Engineer: The target is a DUF4252 domain-containing protein from Bacteroidota.

Target sequence: MKKYKFILLVIMFLLKTIVAESQNKTNEMVINHFVKAVFFEKNNTKFIADNYIYFEPINNTKYSTEDRIKILDKHLKKIKKEKSSLINPANFSVVPYNEYKGVKAVFSKTSDNIFILISKNNPVMYFSVINDKIFSFDYITKGDESLFITY

Starting binder: MLTKDEILDKDTFKVKVNGKEIKLEEIEGFLQYNGKLYLIIGNADKDFKLDEDSENKEYAIVLDEDDNAYLVNLDDEEDLESPEEPIEIVE

Modelled complex:
């Protein structure tokens, strides 16, 4: 009886590990598709917003949904201008933040929803994911920490 | 003074900081800090130089929800919480 209870606990830990790895792969796939859709395909900002971006609810704000898509459009233009030459379509990967051991930006929040786009063995972009969608894909620096920018 | 609607409709706009006009081209996105919502309209790390002879990279230009623009020091929590250095958006 005590052996059976202990074996059930071990099985529960293994199941948790499998679920976590599946969620990471789902998030990596979403980011991979976003990178292709933004940098290597011809898609308008509304398509990117609808398929890939998590718009956090903001209470009592003067910014409409239309305004937030305009802001996203402006930042996507900036990111394409700055990053397109750094990303090789045939040689990029997306990895969980905690699995990357090289030099990386430091964030103040938990890192279990953070992912890094690697191209040519260098971090190019950082992502925060919520609900299988991209919450943020860029950041600003505050002291020794990085803060994600949202839409 | 430009409203947020006018800023969002422009590709570029100018701000006056310490009597100097600085051209800003792109908007970075939102930052929420202690329940306040800021739109980042310029980042000294990338988008402008505050001073020719120094690297003042800790600064950003933000727009609050009342269409007031401020120069803020990102390394200063009191400044982010209660910005005190207003700037003018001139076109």
């Amino acid at each position: 009886m005590k052996k059976y209870k202990f074996i059930l606990l071990v099985i529960m830990f293994l199941l948790k590990t499998i679920v976590a790895e599946s969620q990471n792969k789902t998030n990596e796939m979403v980011i991979n598709h976003f990178v292709k859709a933004v940098f290597f395909e011809k898609n308008n900002t509304k398509f990117i917003a609808d398929n890939y971006i998590y718009f956090e609810p903001i209470n009592n704000t003067k910014y409409s949904t239309e305004d937030r898509i305009k802001i996203l459009d402006k930042h996507l233009k900036k990111i394409k201008k700055e990053k397109s030459s750094l990303i090789n379509p045939a040689n990029f990967s997306v990895v969980p933040y905690n699995e990357y051991k090289g030099v990386k930006a430091v964030f103040s929040k938990t890192s279990d929803n953070i992912f890094i786009l690697i191209s040519k063995n260098n971090p190019v972009m950082y992502f925060s994911v919520i609900n299988d969608k991209i919450f943020s894909f860029d950041y600003i620096t505050k002291g020794d920490e990085s803060l994600f920018i949202t839409y | 003074m430009l409203t947020k609607d006018e800023i969002l409709d422009k590709d570029t706009f100018k701000v006056k900081v310490n009597g100097k006009e600085i051209k800003l081209e792109e908007i970075e996105g939102f930052l929420q800090y202690n329940g306040k919502l800021y739109l980042i309209i310029g980042n000294a790390d990338k988008d402008f130089k505050l001073d020719e002879d120094s690297e003042n990279k800790e600064y950003a230009i933000v727009l609050d929800e009342d269409d007031n623009a401020y120069l803020v020091n990102l390394d200063d929590e009191e400044d982010l919480e209660s910005p005190e250095e207003p700037i003018e958006i001139v076109e």

Analyst: Every structure and binding change here comes from computational predictions of the interface, not from measurement.

Engineer: Assume D5→K/L80→E were introduced into the binder. Is binding predicted to drop?

Analyst: Yes, it's predicted to drop. In the binder's first helix, D5→K removes a like charge near target D67, but the lysine finds no stable partner. In its second helix, L80→E gives up packing against target K142 without forming a salt bridge. That loss may outweigh any relief from repulsion, so the starting design remains the current lead.

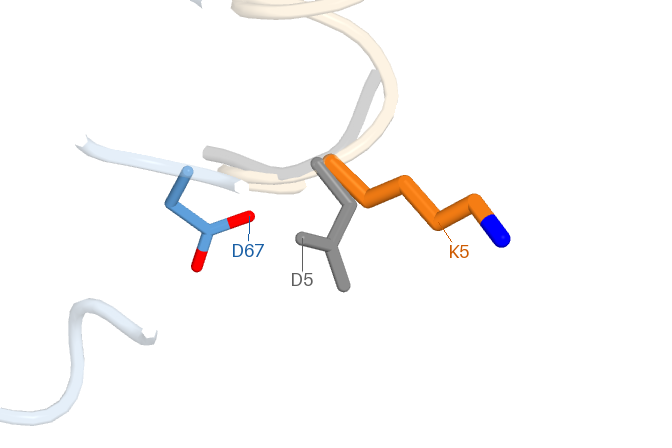
Binder edit D5→K near target D67, with the old side chain gray, the new one orange and target residues blue. In every panel, a dashed line is a polar contact in that particular model; the description keeps to bonds found in a majority of the models.

Engineer: How would you classify the effect of D67→L/E77→N on predicted binding: increased, decreased or unchanged?

Analyst: Increased. Binder strand residue 67 trades its salt bridge with target K62 for a light touch on target Y63, and binder D66 takes over the bridge. In the second helix, N77 replaces a salt bridge to target K142 with hydrogen bonds to target D144, which a neutral amide can approach without repulsion. Either edit could be responsible, and both enter the current lead.

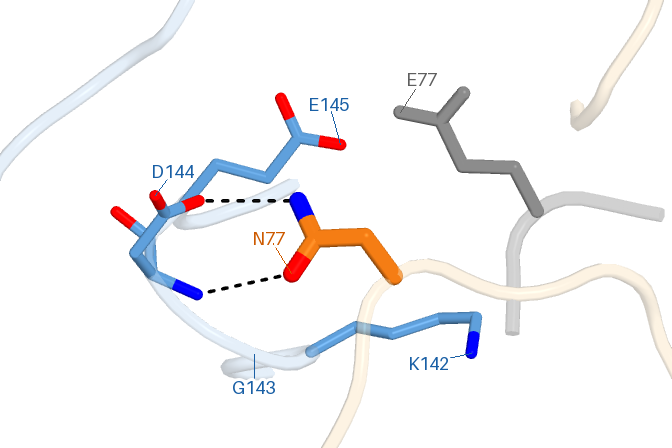
E77→N with target K142, G143, D144 and E145, the old binder laid onto the new pose.

Engineer: Is the interaction likely to be reinforced by D66→N/N73→E?

Analyst: No, it's predicted to be undermined. Without its charge, binder loop residue 66 only grazes target K62. Strand residue 73 keeps its backbone hydrogen bond to target K142 and adds nothing as glutamate. The lost salt bridge is a plausible cause.

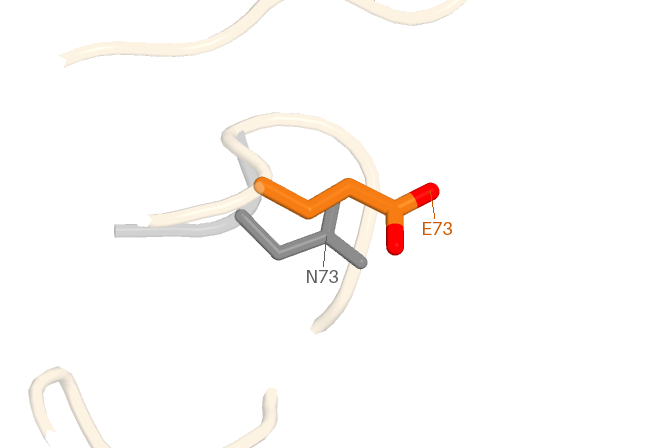
N73→E, with no target residue close enough to be drawn.

Engineer: If L67→D/V72→L were adopted, would they be worth keeping for binding?

Analyst: Not especially; predicted binding barely changes. Restoring aspartate at binder position 67 takes the salt bridge with target K62 back from binder D66, so the bridge simply moves. On the same strand, L72 rests against target K142 as valine does. The current lead stays.

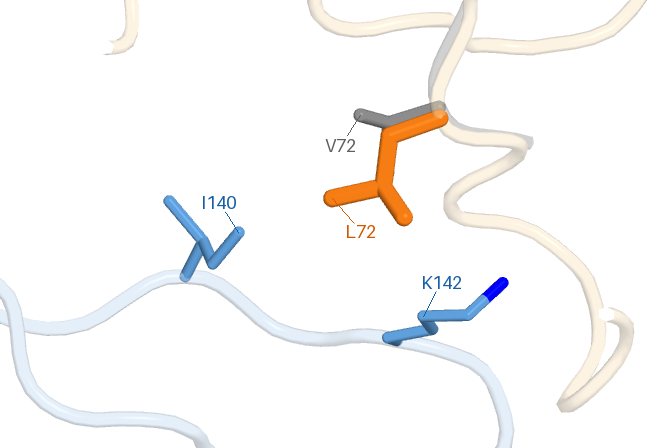
V72→L beside target I140 and K142.

Engineer: Is predicted binding gained or reduced with L8→I/G29→A?

Analyst: Reduced. Binder helix residue 8 keeps its contacts with target D67, I71 and K74 and adds Y63 and K70. Loop residue 29 goes from brushing target I149 and Y151 to nestling against them. Binder D11 and E26 lose salt bridges to target K74 and K81, however, which might offset the extra packing.

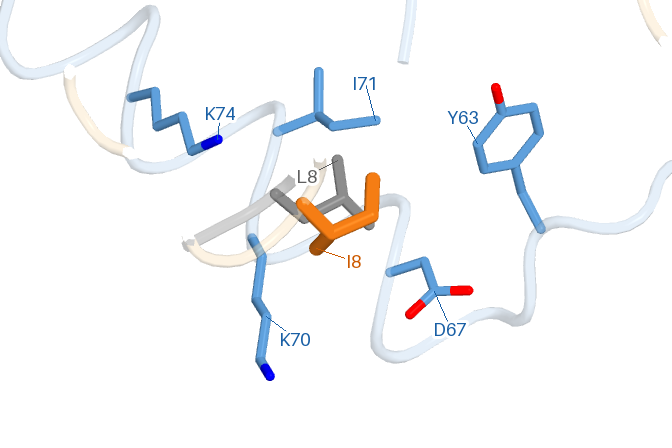
L8→I among target Y63, D67, K70, I71 and K74.

Engineer: Is the E65→Q/D66→P variant predicted to hold onto the target as well as the current lead?

Analyst: No, far less well. Both edits remove negative charge from the binder loop beside target K62. Residue 65 has only faint contacts either way, but P66 loses the salt bridge, and proline restricts the backbone. The pose shifts, and binder K4 loses its hold on target K62, Y63 and D67. This loop may help position the binder.

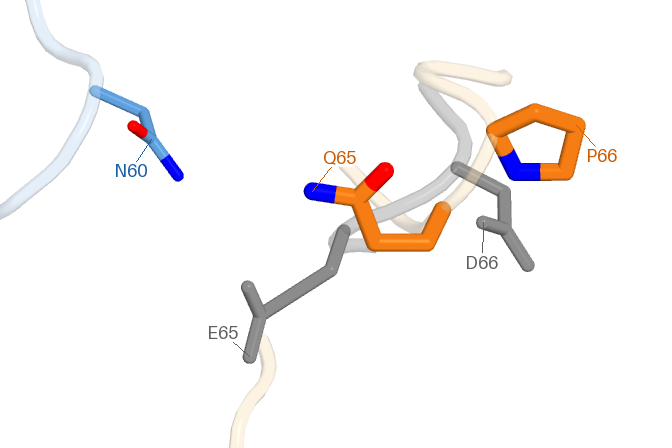
E65→Q/D66→P near target N60, the old binder laid onto the new pose.

Engineer: Suppose F30→L/Y33→F were introduced. Is binding predicted to fall?

Analyst: No, it's predicted to stay level. Both sit on the binder's third strand. L30 still lies against target Y63, I71 and Y151 and keeps the backbone hydrogen bond with target T150. F33 meets target K142 and L147 as tyrosine does. The ring at 30 and the hydroxyl at 33 both seem dispensable, but neither edit is kept.

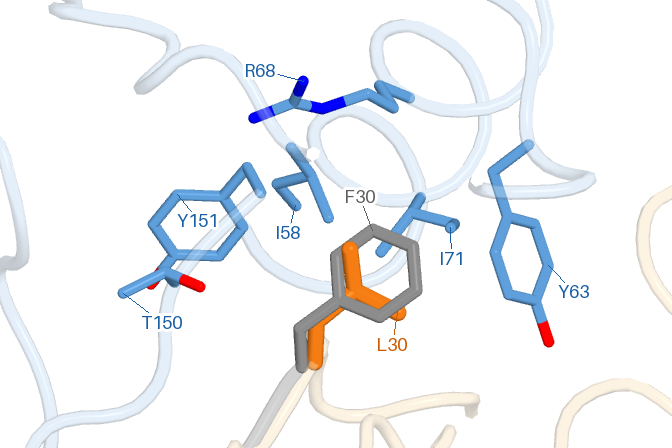
F30→L amid target I58, Y63, R68, I71, T150 and Y151.

Engineer: Would you class predicted binding with E28→F/L74→I as increased, decreased or unchanged?

Analyst: Essentially unchanged. Binder loop residue 28 loses its salt bridge with target K78, but the ring settles against target K74 and H75, and its backbone gains a hydrogen bond to target Y151. In another loop, I74 loses contact with target I140 while keeping its backbone bond to target G143. Gains and losses may cancel, and the current lead stands.

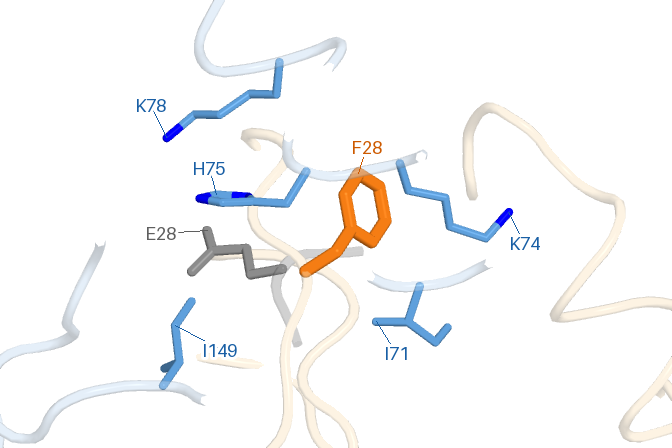
E28→F with target I71, K74, H75, K78 and I149.

Engineer: Are L8→W/D66→H likely to strengthen the interaction?

Analyst: No, they likely weaken it. Binder W8 spreads across target Y63, D67, K70 and I71 but loses the backbone hydrogen bond to target K74, and neighboring binder D9 loses its salt bridge with target K70. H66 offers target K62 a hydrogen bond and packing in place of a salt bridge. Broader contact seems a poor substitute for these charge pairs.

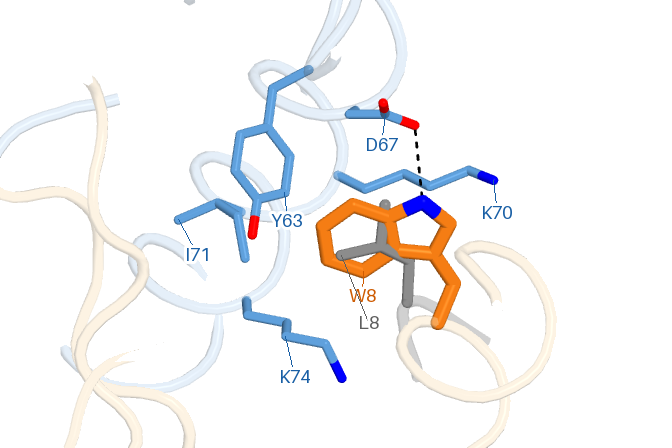
L8→W against target Y63, D67, K70, I71 and K74.

Engineer: Would E28→K/E78→Y be worth adopting?

Analyst: No, predicted binding declines. At binder position 28, the salt bridge with target K78 becomes a meeting of two positive charges, though the backbone bond to target H75 survives. In the second helix, residue 78 bonds to target K142 through its backbone with either side chain. The charge reversal is the likelier cause.

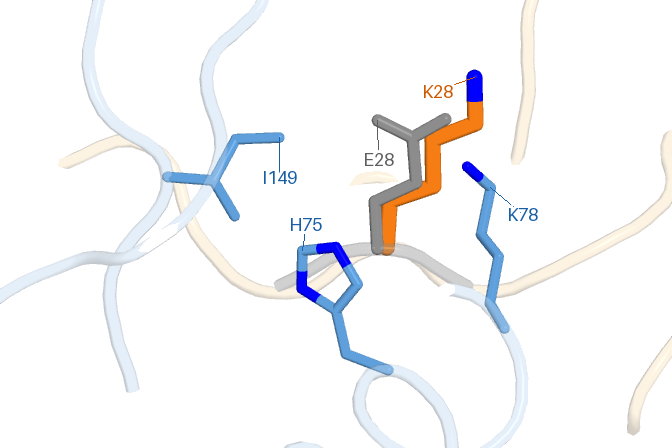
E28→K near target H75, K78 and I149.

Engineer: With I27→E/N77→W, does the prediction show binding gained or reduced?

Analyst: Neither; it's about the same. Binder loop residue 27 stops leaning on target K74, and W77 loses the hydrogen bonds to target D144. Neither finds a lasting partner, although binder E28 picks up a salt bridge with target K74. The bonds to D144 therefore look replaceable. The current lead is retained.

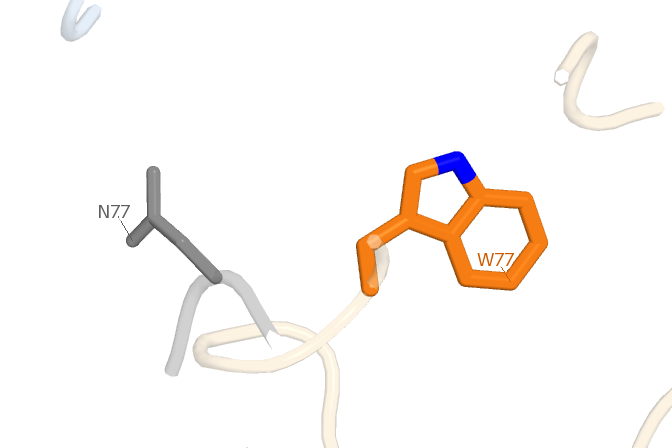
N77→W, the old binder laid onto the new pose, with no target residue close enough to be drawn.

Engineer: Is the K4→S/D76→P variant expected to grip the target just as well?

Analyst: No, its predicted hold is much weaker. In the first helix, binder S4 still touches target Y63 and hydrogen-bonds to target D67, but loses the salt bridge there and the bond to target K62's backbone. Loop residue 76 loses its salt bridge with target K142 and its backbone bonds to K142 and G143; proline has no backbone NH to donate. Separate anchors weaken together, so neither edit can be singled out.

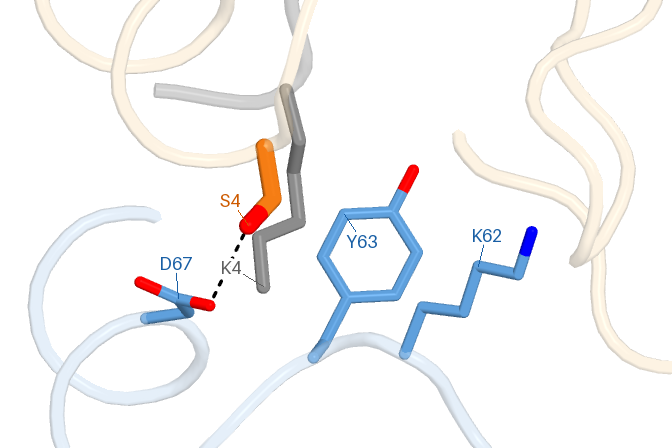
K4→S beside target K62, Y63 and D67.

Engineer: Assume the binder carries F30→H/E78→D. Is a drop in binding predicted?

Analyst: No, it's predicted to hold steady. H30 keeps target Y63 and the backbone bond with target T150 but loses its other packing. Binder D78 preserves the backbone bond to target K142. As with leucine at 30, the backbone pairing may matter more than the exact side chain. Neither edit is carried forward.

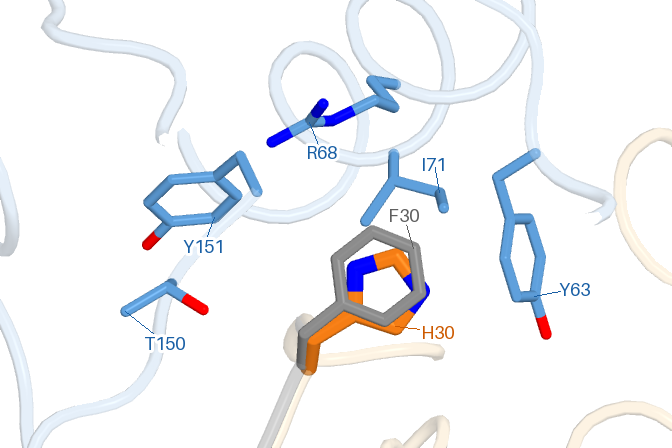
F30→H with target Y63, R68, I71, T150 and Y151.

Engineer: How do L39→Q/D64→N classify for predicted binding: increased, decreased or unchanged?

Analyst: Increased. Both are binder strand positions. Q39 only skims target Y63 and I71, where leucine sits snugly, and residue 64 loses its faint touch on Y63. These local changes don't explain the gain. Elsewhere, binder I27 reaches target I140 and binder E28 forms a salt bridge with target K74, so a subtle resettling may contribute. This variant becomes the current lead.

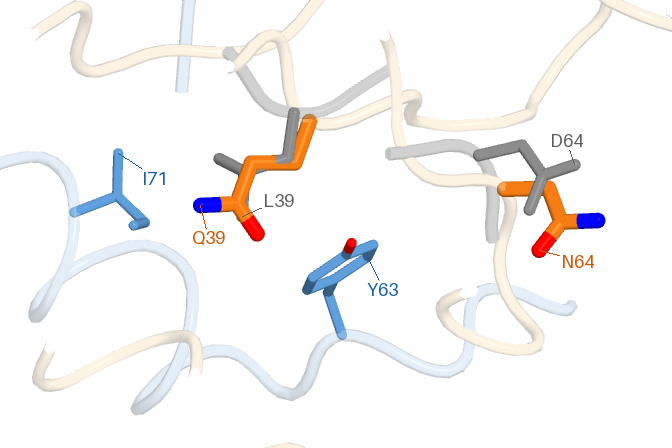
L39→Q/D64→N near target Y63 and I71.

Engineer: Is the interface likely to be reinforced by L37→I/Q39→Y?

Analyst: No, it's likely undermined. On the binder's fourth strand, L37 contacts target I58, Y63 and R68, whereas isoleucine, branching nearer the backbone, keeps only I58. Y39 restores packing against target Y63 and I71. Filling that space apparently doesn't make up for the losses, or may itself be unfavorable.

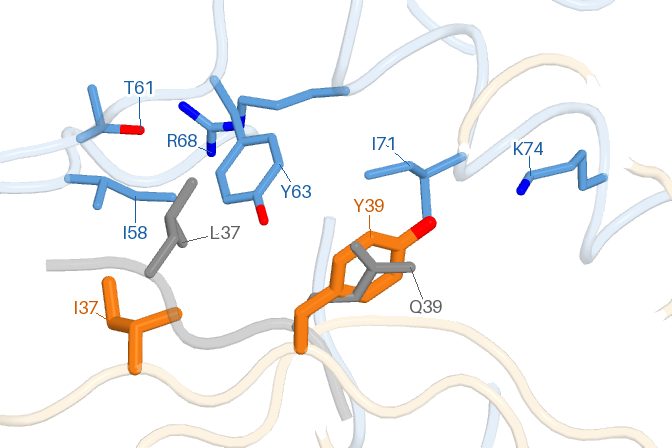
L37→I/Q39→Y among target I58, T61, Y63, R68, I71 and K74.

Engineer: If E28→I/L37→E were adopted, would they earn their place?

Analyst: No, predicted binding declines sharply. Binder I28 touches target I71 and K74 but loses the salt bridge with K74. Binder E37 gains a salt bridge with target R68 and a hydrogen bond to target N60, yet abandons target I58 and Y63. Since phenylalanine at 28 is tolerated in the earlier lead, I suspect the lost hydrophobic contact at 37, though nothing isolates it.

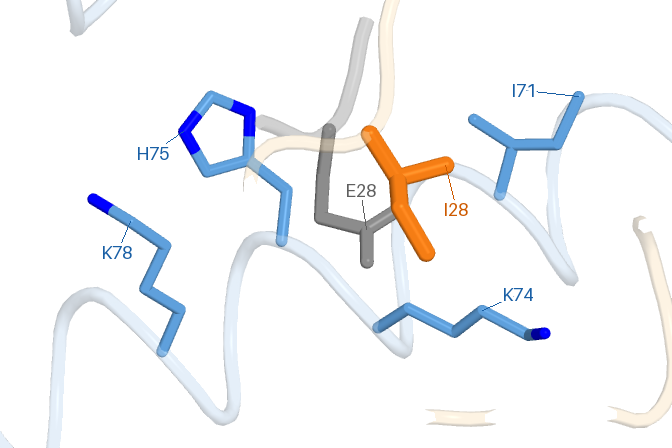
E28→I beside target I71, K74, H75 and K78.

Engineer: Do I7→W/E65→F bring a gain or a reduction in predicted binding?

Analyst: A large reduction. Binder helix residue 7 loses its glancing contact with target K74, and loop residue 65 loses its hydrogen bond to target K62's backbone. Neither aromatic side chain finds a steady partner. Both variants that replace E65 fare much worse, suggesting that glutamate matters, though each carries another edit.

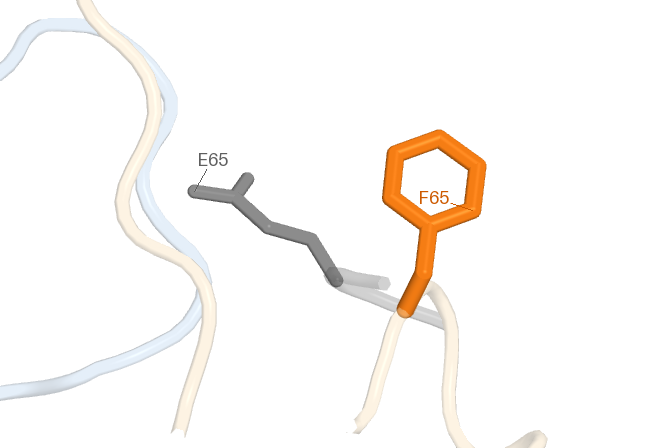
E65→F, the old binder laid onto the new pose, with no target residue close enough to be drawn.

Engineer: Does the E58→D/L63→N variant keep its predicted hold on the target?

Analyst: No, it does far worse, and no reliable binding arrangement emerges. In the current lead, binder loop residue E58 only brushes target K142, and strand residue L63 only brushes target Y63. Such light contacts don't explain the result. A polar residue at 63 might disturb the binder's own fold, but that is conjecture.

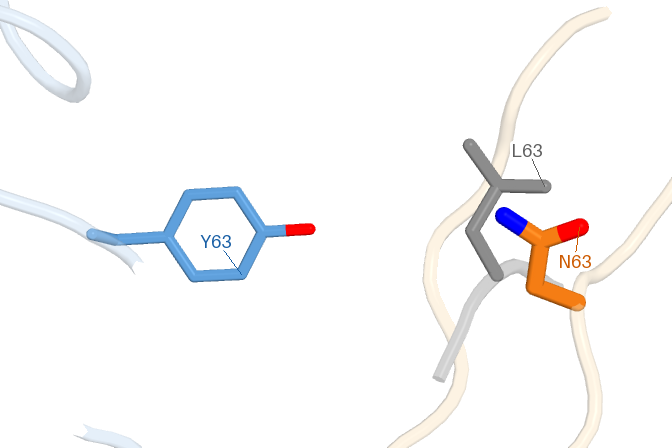
L63→N near target Y63.

Engineer: Which design comes out best overall?

Analyst: The one carrying L39→Q/D64→N/D67→L/E77→N. Its predicted binding is far better than the starting design's, and its interface is modelled with confidence.

Final sequence: MLTKDEILDKDTFKVKVNGKEIKLEEIEGFLQYNGKLYQIIGNADKDFKLDEDSENKEYAIVLNEDLNAYLVNLDDNEDLESPEEPIEIVE

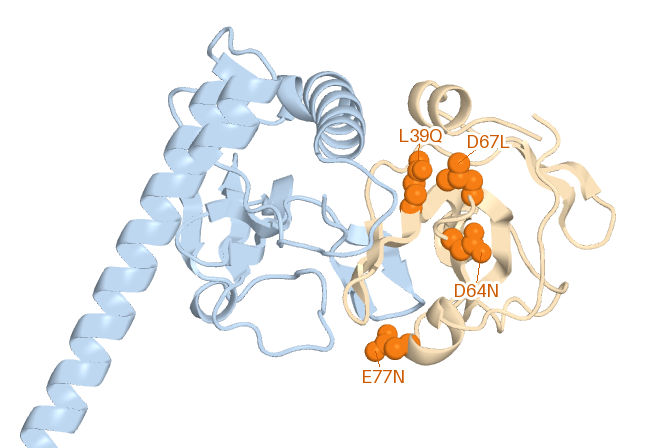
The final complex, with the target pale blue, the binder pale orange and side chains that differ from the start as orange spheres.

Engineer: What does this target want from a binder?

Analyst: The predictions favor a hydrophobic center surrounded by complementary charges, though paired edits leave individual contributions uncertain. In the center, binder L8 lies against target I71, L37 covers target I58, Y63 and R68, and I27, I40 and L74 meet target I140. Binder position 30 pairs its backbone with target T150 and accepts phenylalanine, leucine or histidine. At 39, the favored design has a lightly touching glutamine.

Around that center, the predictions favor acidic binder residues facing the target's lysines: D9 for K70, E28 for K74, D66 for K62 and D75 for K142. Binder E65 hydrogen-bonds to target K62's backbone, while binder K4 supplies a positive charge for target D67.

They argue against leaving target K62 without an acidic partner, putting lysine at binder position 28, or placing proline at 66 or 76. They also discourage replacing binder L8 or L37, or adding bulk merely to enlarge the contact. Even lightly touching binder residues such as E58 and L63 appear best left alone.